The target was large ribosomal subunit protein eL21 from Methanoregula boonei.

Target sequence: MAHHNGPRKKTRYKFKKELRQRGLPPVTSVIQQFEVGEKVHIVVNSSVQKGMPHRRFHGLTGTVIGKRGRAWMLTIHDGNAEKTVIARPQHLKAQK

Starting nanobody, numbered sequentially: ELQLVESGGGLVQAGGSLTVSCAASGFTLSDYIMHWSRQAPGKERELVATITEDGKIYYADTVKGRFTISRDNAKNTLYLQMNSLKPEDTAMYYCARVDLERDGKTYWGQGTQVTVSG

Predicted complex (target, then binder):
Amino acid sequence: MAHHNGPRKKTRYKFKKELRQRGLPPVTSVIQQFEVGEKVHIVVNSSVQKGMPHRRFHGLTGTVIGKRGRAWMLTIHDGNAEKTVIARPQHLKAQK
Amino acid sequence: ELQLVESGGGLVQAGGSLTVSCAASGFTLSDYIMHWSRQAPGKERELVATITEDGKIYYADTVKGRFTISRDNAKNTLYLQMNSLKPEDTAMYYCARVDLERDGKTYWGQGTQVTVSG
Repeated sequence: MAHHNGPRKKTRYKFKKELRQRGLPPVTSVIQQFEVGEKVHIVVNSSVQKGMPHRRFHGLTGTVIGKRGRAWMLTIHDGNAEKTVIARPQHLKAQK
Repeated sequence: ELQLVESGGGLVQAGGSLTVSCAASGFTLSDYIMHWSRQAPGKERELVATITEDGKIYYADTVKGRFTISRDNAKNTLYLQMNSLKPEDTAMYYCARVDLERDGKTYWGQGTQVTVSG
């Protein structure tokens, strides 16, 4: 059985990513890793109930301060308050 | 009343060492996620190190291998041992407490100044 890493891989990866945004999260979003101190955006994925941050935090930028199990700990600004939010990687997007 | 009081800052030569501490009162330090953050003039506050209530420790890449976060539960005090200091480490260093049971609210101390010359 032949397995190739040609141009099909690039196109199919992009295509799979777009399709999965409408349903179950892609495998890459489940396993993505962040660096402590890195800025990340909270993009709440309502299809994933585990580790879901409160929807009012959708769109906020947080700073990674550590990890708790499979979820990440982030500091965010909620008005004048600084808060720590725990969110699984399916709800997070790297700021790059 | 909850208080976080940082101390131990000062002027130190590049390559030197310094320990800053954060005395906590009004709560048991080991029940909370604690971290050190720092802010240089004109820059955003940045994370330095985190210690969780169960003792897991995380460092920003800029300080890994040079800084050590620790706590002394008997003294209810958080520490940051800083070695191989560089001028880039010059900042106000802040102690922070995170209360996950109170919507993740972060409480900050007043900070202690660390200045690295040379």

All structures and binding effects described here were predicted, not measured.

## Variant 1: positions 33 and 104

The binder changes were I to V at position 33 in CDR1 and G to L at position 104 in CDR3. I33 rested on target M73, and G104 made a backbone hydrogen bond with target T84. The variant scored level with the start, which remained the working design.

Both contacts survived, and L104 reached target F57 and K83. Binder D103 lost its salt bridges to target R56 and K83, possibly offsetting the extra packing.

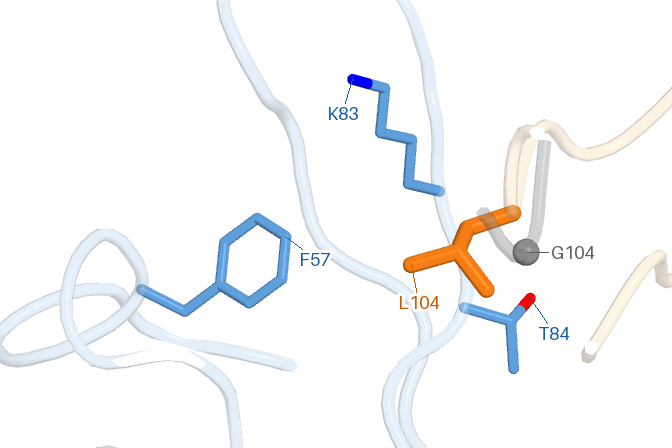
G to L at position 104, with the old residue gray, the new one orange, and target F57, K83 and T84 blue. The close-ups each come from a single predicted structure, whose polar contacts are dashed; only those that persist from model to model count as bonds in the text.

## Variant 2: positions 98, 100 and 106

CDR3 took V to N at position 98, L to F at position 100 and T to I at position 106. The old residues touched target T84, I86 and E82, respectively. This variant scored above the start and became the working design.

F100 spread across target I65, M73, L74, T84, V85 and I86, while N98 met I65. I106 traded hydrogen bonds to the target backbone for packing on T75, E82, K83 and T84, and binder E101 gained a salt bridge to target R68. Fuller nonpolar coverage of the strands probably contributed, though no change was isolated.

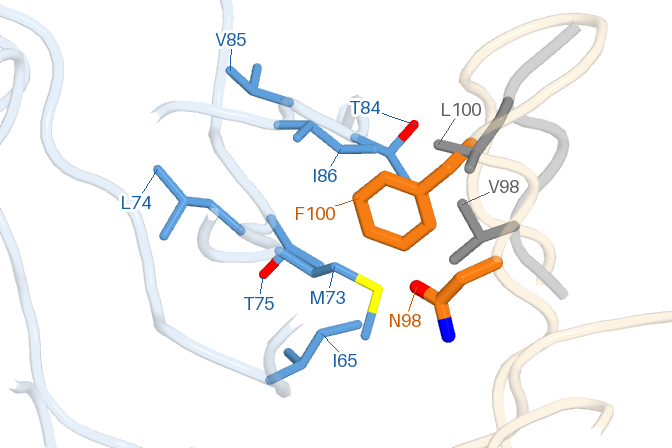
L to F at position 100 and V to N at position 98, with target I65, M73, L74, T75 and T84 to I86.

## Variant 3: positions 100 and 101

Next came F to V at position 100 and E to S at position 101, replacing the ring on the target strands and the partner of target R68. The pair was predicted to be harmful and was dropped.

V100 reached only target T84 and I86, and S101 had no lasting contact. Reduced packing, the missing salt bridge or both could account for the result.

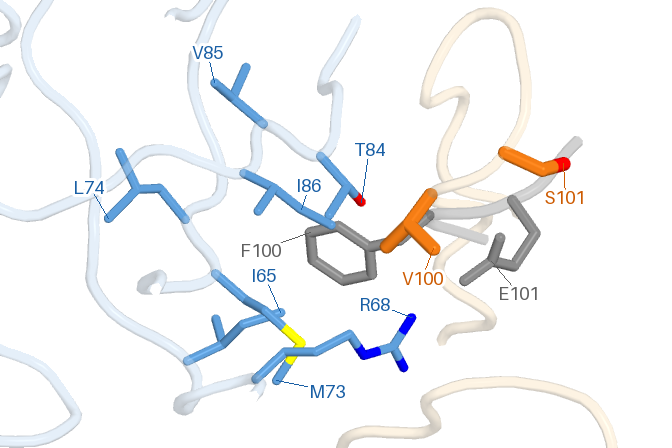
F to V at position 100 and E to S at position 101, with target residues including I65, R68, M73, T84 and I86.

## Variant 4: positions 59 and 104

Y to I at position 59 in CDR2 accompanied G to Y at position 104. Y59 only grazed target V36, while G104 bonded to target T84 through its backbone. The result was superior by the score, and both changes were carried forward.

I59 still grazed V36 and Y104 kept the backbone pairing, so the contacts did not explain the gain.

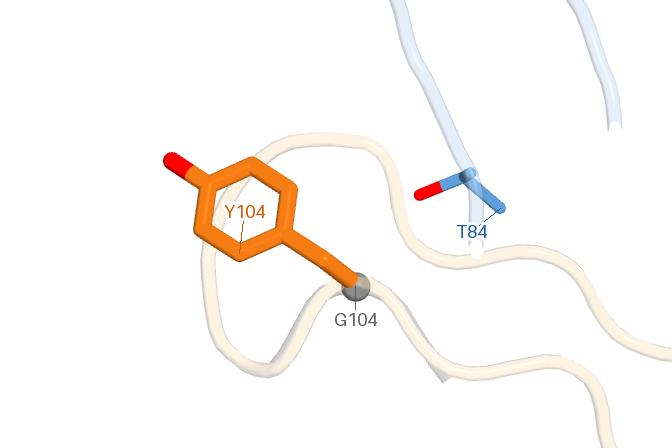
G to Y at position 104, beside target T84.

## Variant 5: positions 98, 104 and 106

The changes were N to V at position 98, Y to G at position 104 and I to T at position 106. N98 touched target I65, Y104 paired with T84, and I106 covered T75 and E82 to T84. The variant scored far below the working design and was discarded.

No reliable binding arrangement emerged. F100 was still present, suggesting that its ring needed support from the rest of CDR3.

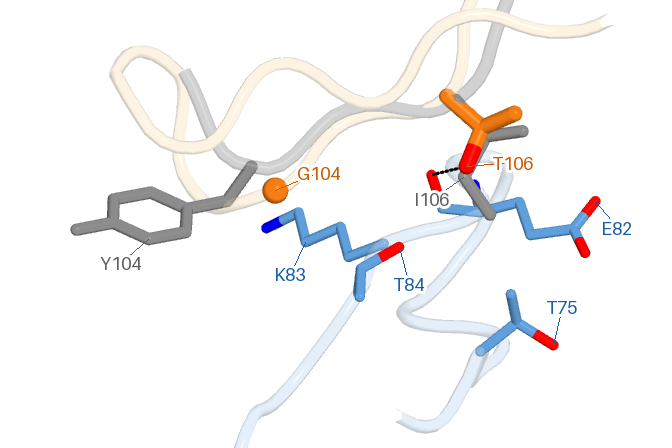
I to T at position 106 and Y to G at position 104, with target T75, E82, K83 and T84.

## Variant 6: positions 52 and 102

T to L at position 52 in CDR2 came with R to Q at position 102 in CDR3. T52 brushed target M73, and R102 had no consistent partner. These changes were predicted to be harmless but offered no advantage, so neither was kept.

L52 settled against M73, while Q102 stayed unengaged. That extra packing was apparently not enough here.

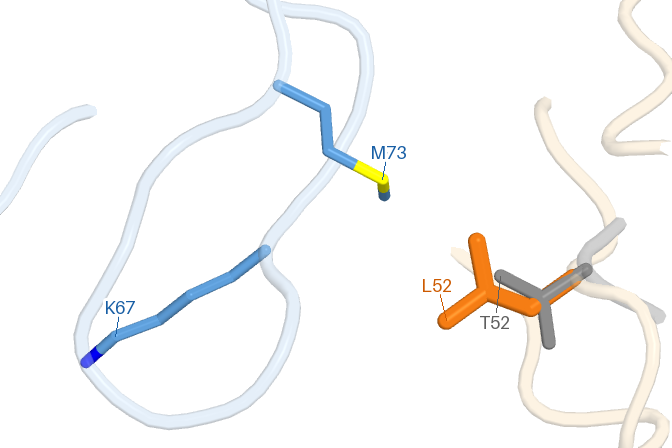
T to L at position 52, near target K67 and M73.

## Variant 7: positions 33 and 98

This variant combined I to V at position 33 with N to V at position 98, whose old side chains lay against target M73 and I65, respectively. It scored about the same as the working design, which stayed in place.

V33 only skimmed the target, V98 touched target I65 and T84, and binder F100 and I106 lost some packing. Asparagine therefore seemed replaceable at 98.

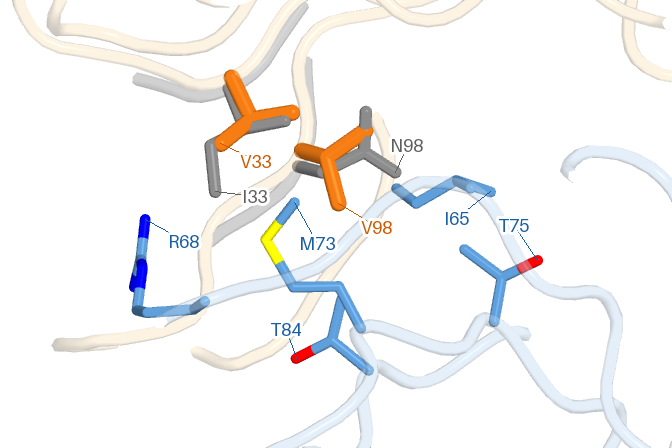
N to V at position 98 and I to V at position 33, with target I65, R68, M73, T75 and T84.

## Variant 8: positions 50 and 58

CDR2 received T to L at position 50 and Y to K at position 58. T50 hydrogen-bonded to the backbone of target I65. Y58 did likewise at K67 and lay across V36, G66 and K67. The pair was expected to hurt badly and was rejected.

The binder could not be placed with confidence. Leucine cannot replace a hydroxyl's hydrogen bond, and lysine would put positive charge near target K67, so either change could have been responsible.

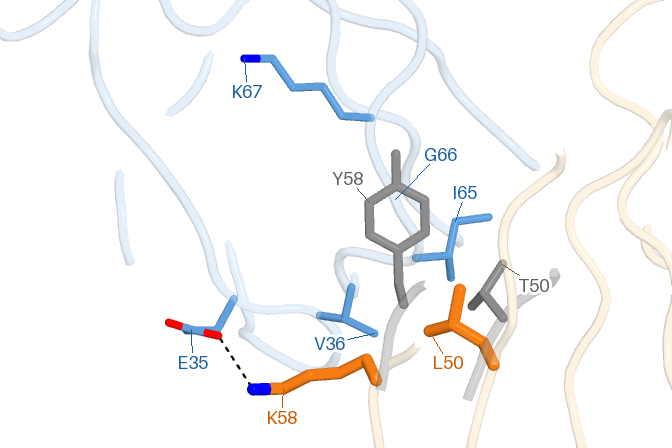
Y to K at position 58 and T to L at position 50, with target E35, V36, I65, G66 and K67.

## Variant 9: positions 50 and 101

T to V at position 50 and E to Q at position 101 altered the residues bonded to target I65 and R68, respectively. The variant was far inferior by the score and was set aside.

Its binding geometry was uncertain. Both changes roughly preserved size, which pointed to the lost hydroxyl, the lost charge or both.

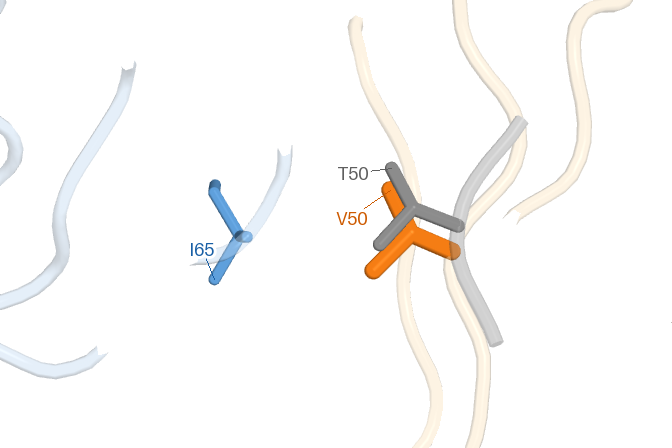
T to V at position 50, beside target I65.

## Variant 10: positions 33 and 58

I to W at position 33 was paired with Y to A at position 58. I33 touched target M73, and Y58 engaged target V36, G66 and K67. This scored below the working design and was not retained.

W33 covered target I65 to R68 as well as M73, but A58 kept only V36, and binder T50 and I106 lost packing. The larger ring at 33 apparently could not make up for those losses, and may have caused some.

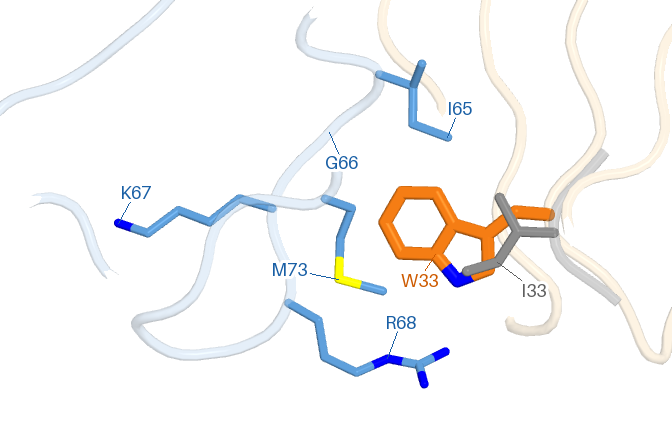
I to W at position 33, with target I65, G66, K67, R68 and M73.

## Variant 11: positions 99 and 106

Here the changes were D to Q at position 99 and I to K at position 106. The D99 backbone bonded to target T84, and I106 lay over target T75 and E82 to T84. They were predicted to be very harmful and were dropped.

No dependable complex resulted. Lysine may have been a poor replacement for a nonpolar side chain beside target K83, though its effect was not isolated.

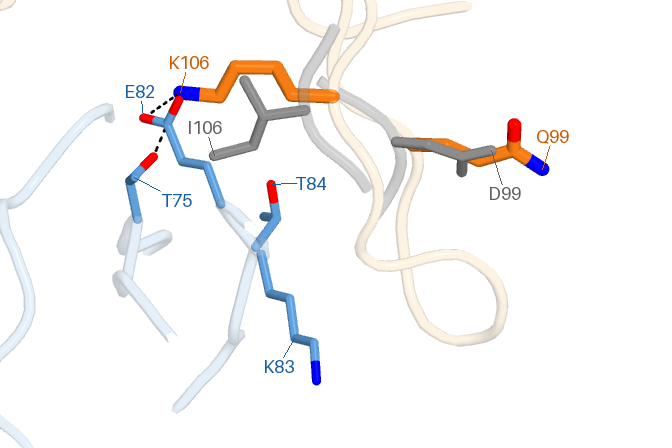
I to K at position 106 and D to Q at position 99, with target T75, E82, K83 and T84.

## Variant 12: positions 59 and 104

I to Y at position 59 went with Y to N at position 104. I59 grazed target V36, and Y104 paired with the backbone of target T84. The variant scored roughly even with the working design and did not replace it.

N104 kept that pairing and added side-chain hydrogen bonds to T84, Y59 stayed peripheral, and binder Y58 lost packing on target K67. Neither I59 nor a ring at 104 appeared essential.

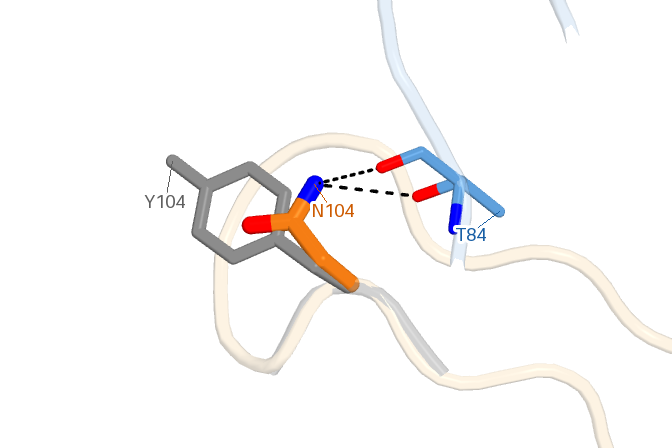
Y to N at position 104, beside target T84.

## Variant 13: positions 53, 98 and 106

This variant carried E to D at position 53 in CDR2, N to F at position 98 and I to K at position 106. E53 formed a salt bridge with target R68, N98 touched I65, and I106 covered T75 and E82 to T84. It scored far below the working design and was discarded.

Its placement was too uncertain to interpret. K106 was shared with variant 11, making it a suspect without clearing the other changes.

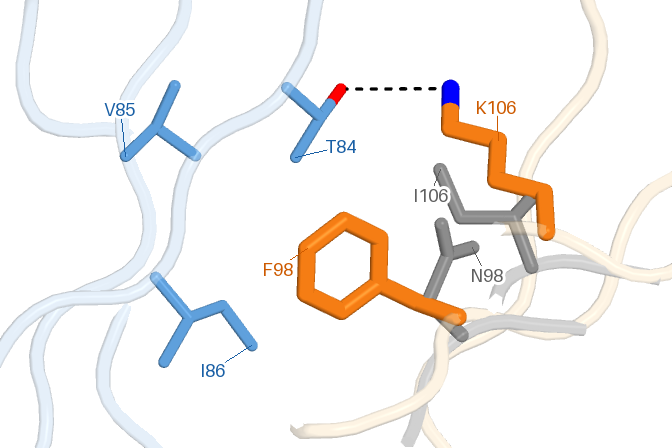
N to F at position 98 and I to K at position 106, with the old binder overlaid on the new pose near target T84, V85 and I86.

## Variant 14: positions 33 and 52

I to V at position 33 was combined with T to L at position 52. I33 rested on target M73, which T52 only brushed. The pair was predicted to be helpful, and this became the working design.

V33 and L52 both packed against M73. Each had appeared with other partners without a gain, so the benefit may have depended on their fit together, perhaps with valine leaving room for leucine around the nonpolar methionine.

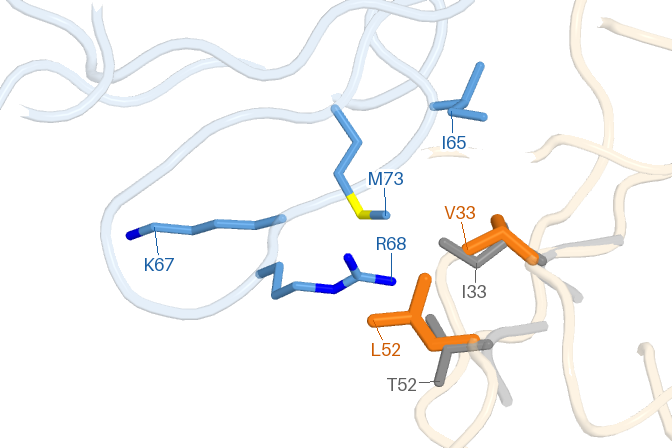
I to V at position 33 and T to L at position 52, with target I65, K67, R68 and M73.

## Variant 15: positions 52 and 104

L to Q at position 52 and Y to E at position 104 replaced a residue on target M73 and the backbone partner of target T84. The variant was inferior by the score and was not kept.

Q52 still touched M73 and hydrogen-bonded to target R68 and the K67 backbone. E104 added a salt bridge to target R56 and packing on F57 and K83. These gains did not explain the decline, although the cost of stripping water from polar groups might have outweighed them.

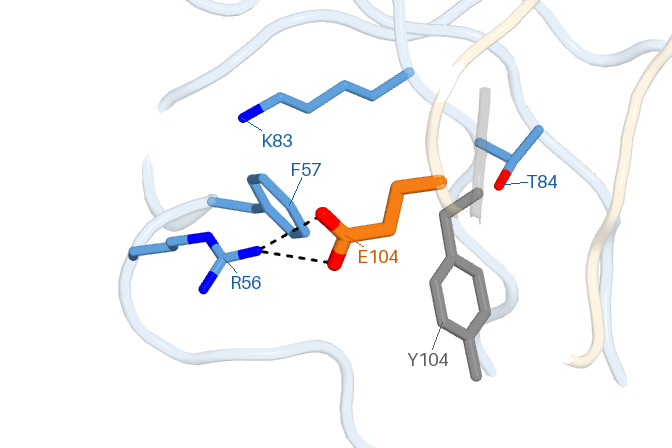
Y to E at position 104, with target R56, F57, K83 and T84.

## Variant 16: positions 52, 100 and 104

The changes were L to Y at position 52, F to M at position 100 and Y to R at position 104. L52 and F100 shared target M73, F100 also covered I65, L74, T84 and V85, and Y104 paired with T84. The set was expected to hurt greatly and was rejected.

No trustworthy interface was predicted. Crowding at 52, loss of the flat ring at 100 and positive charge near target K83 were all possible causes.

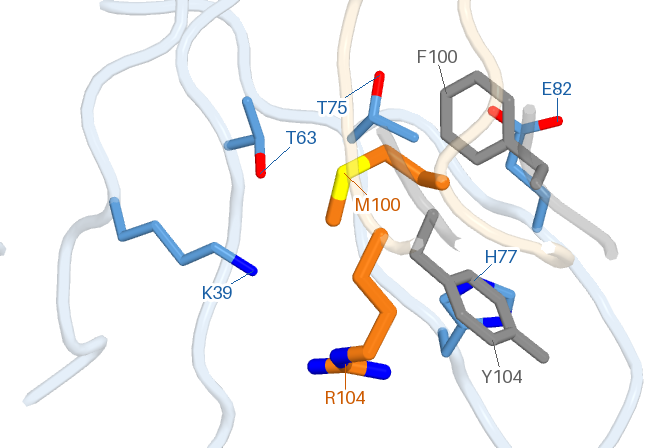
F to M at position 100 and Y to R at position 104, with the old binder overlaid on the new pose near target K39, T63, T75, H77 and E82.

## Variant 17: positions 100 and 106

F to Y at position 100 and I to N at position 106 altered the residues covering the target patches around M73 and T75, respectively. The variant scored far below the working design and was dropped.

Y100 hydrogen-bonded to target R68 but lost I65, L74 and V85. N106 bonded to target E82 and T84, while binder R45 lost its salt bridge to E82. New hydrogen bonds seemed a poor exchange for nonpolar packing here.

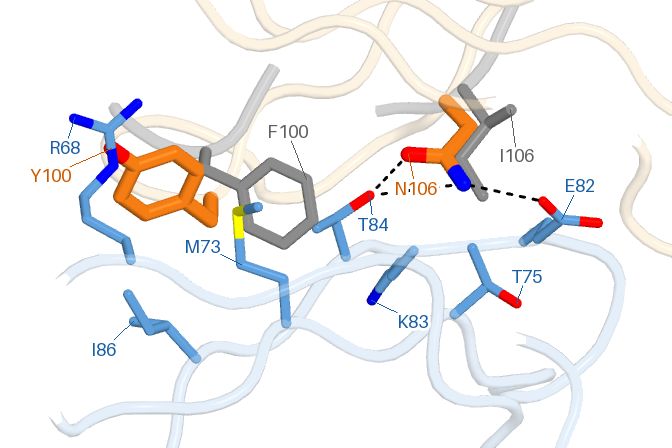
F to Y at position 100 and I to N at position 106, with target R68, M73, T75, E82 to T84 and I86.

## Variant 18: positions 33 and 100

V to W at position 33 came with F to H at position 100. Both old residues touched target M73, with F100 extending over the neighboring strands. The pair was predicted to be strongly harmful and was left behind.

The binder had no convincing placement. Histidine is smaller and more polar than phenylalanine, and tryptophan may have crowded the same patch.

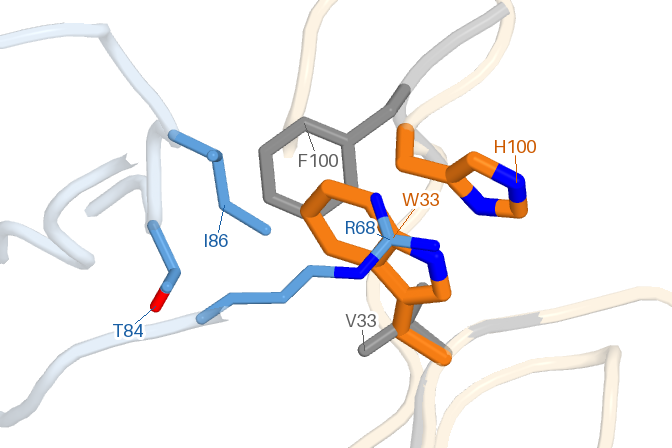
F to H at position 100 and V to W at position 33, with the old binder overlaid on the new pose near target R68, T84 and I86.

## Variant 19: positions 52 and 104

L to E at position 52 and Y to H at position 104 replaced residues contacting target M73 and the T84 backbone, respectively. The variant was far inferior by the score, so the working design stood.

The complex was too uncertain to assign contacts. A charge beside nonpolar M73 was a plausible cost, but H104 could also have contributed.

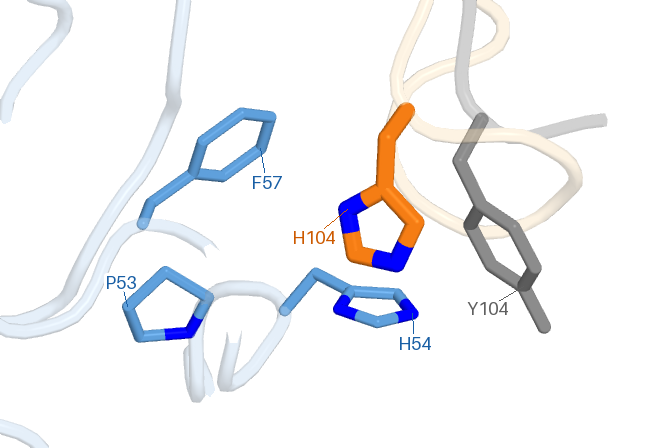
Y to H at position 104, with the old binder overlaid on the new pose near target P53, H54 and F57.

## What the predictions favored

The best design was variant 14, which also carried the changes from variants 2 and 4. It scored far above the start and had a confidently predicted interface.

Final sequence: ELQLVESGGGLVQAGGSLTVSCAASGFTLSDYVMHWSRQAPGKERELVATILEDGKIYIADTVKGRFTISRDNAKNTLYLQMNSLKPEDTAMYYCARNDFERDYKIYWGQGTQVTVSG

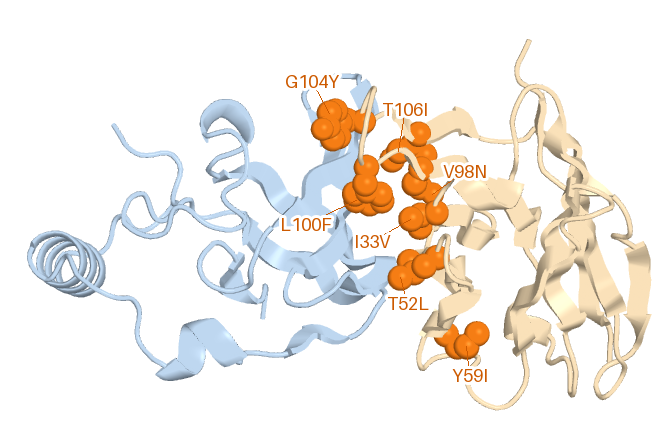
The final complex, with the target pale blue, the binder pale orange and side chains that differ from the start as orange spheres.

The predictions favored nonpolar coverage of the target's strands: phenylalanine at binder position 100 over I65, M73 and their neighbors, isoleucine at 106 over T75 and E82 to T84, and valine at 33 with leucine at 52 around M73.

Around that core, the favored designs kept the hydroxyls of binder T50 and Y58 bonded to the target backbone, and acidic E53 and E101 paired with target R68. Binder positions 99 and 104 held target T84 through their backbones. In the framework, E44 met target K39, R45 and W108 met target E82, and L47 covered target V36, G37 and I65. Binder positions 59, 98, 102 and 104 tolerated some variation.

The predictions argued against smaller or more polar side chains at binder position 100, polar or charged ones at 52 and 106, tryptophan at 33, and removing the hydroxyls at 50 and 58. Because changes always came in groups, each preference was an inference. Extra hydrogen bonds and salt bridges were no guarantee of better predicted binding, particularly when they displaced nonpolar packing.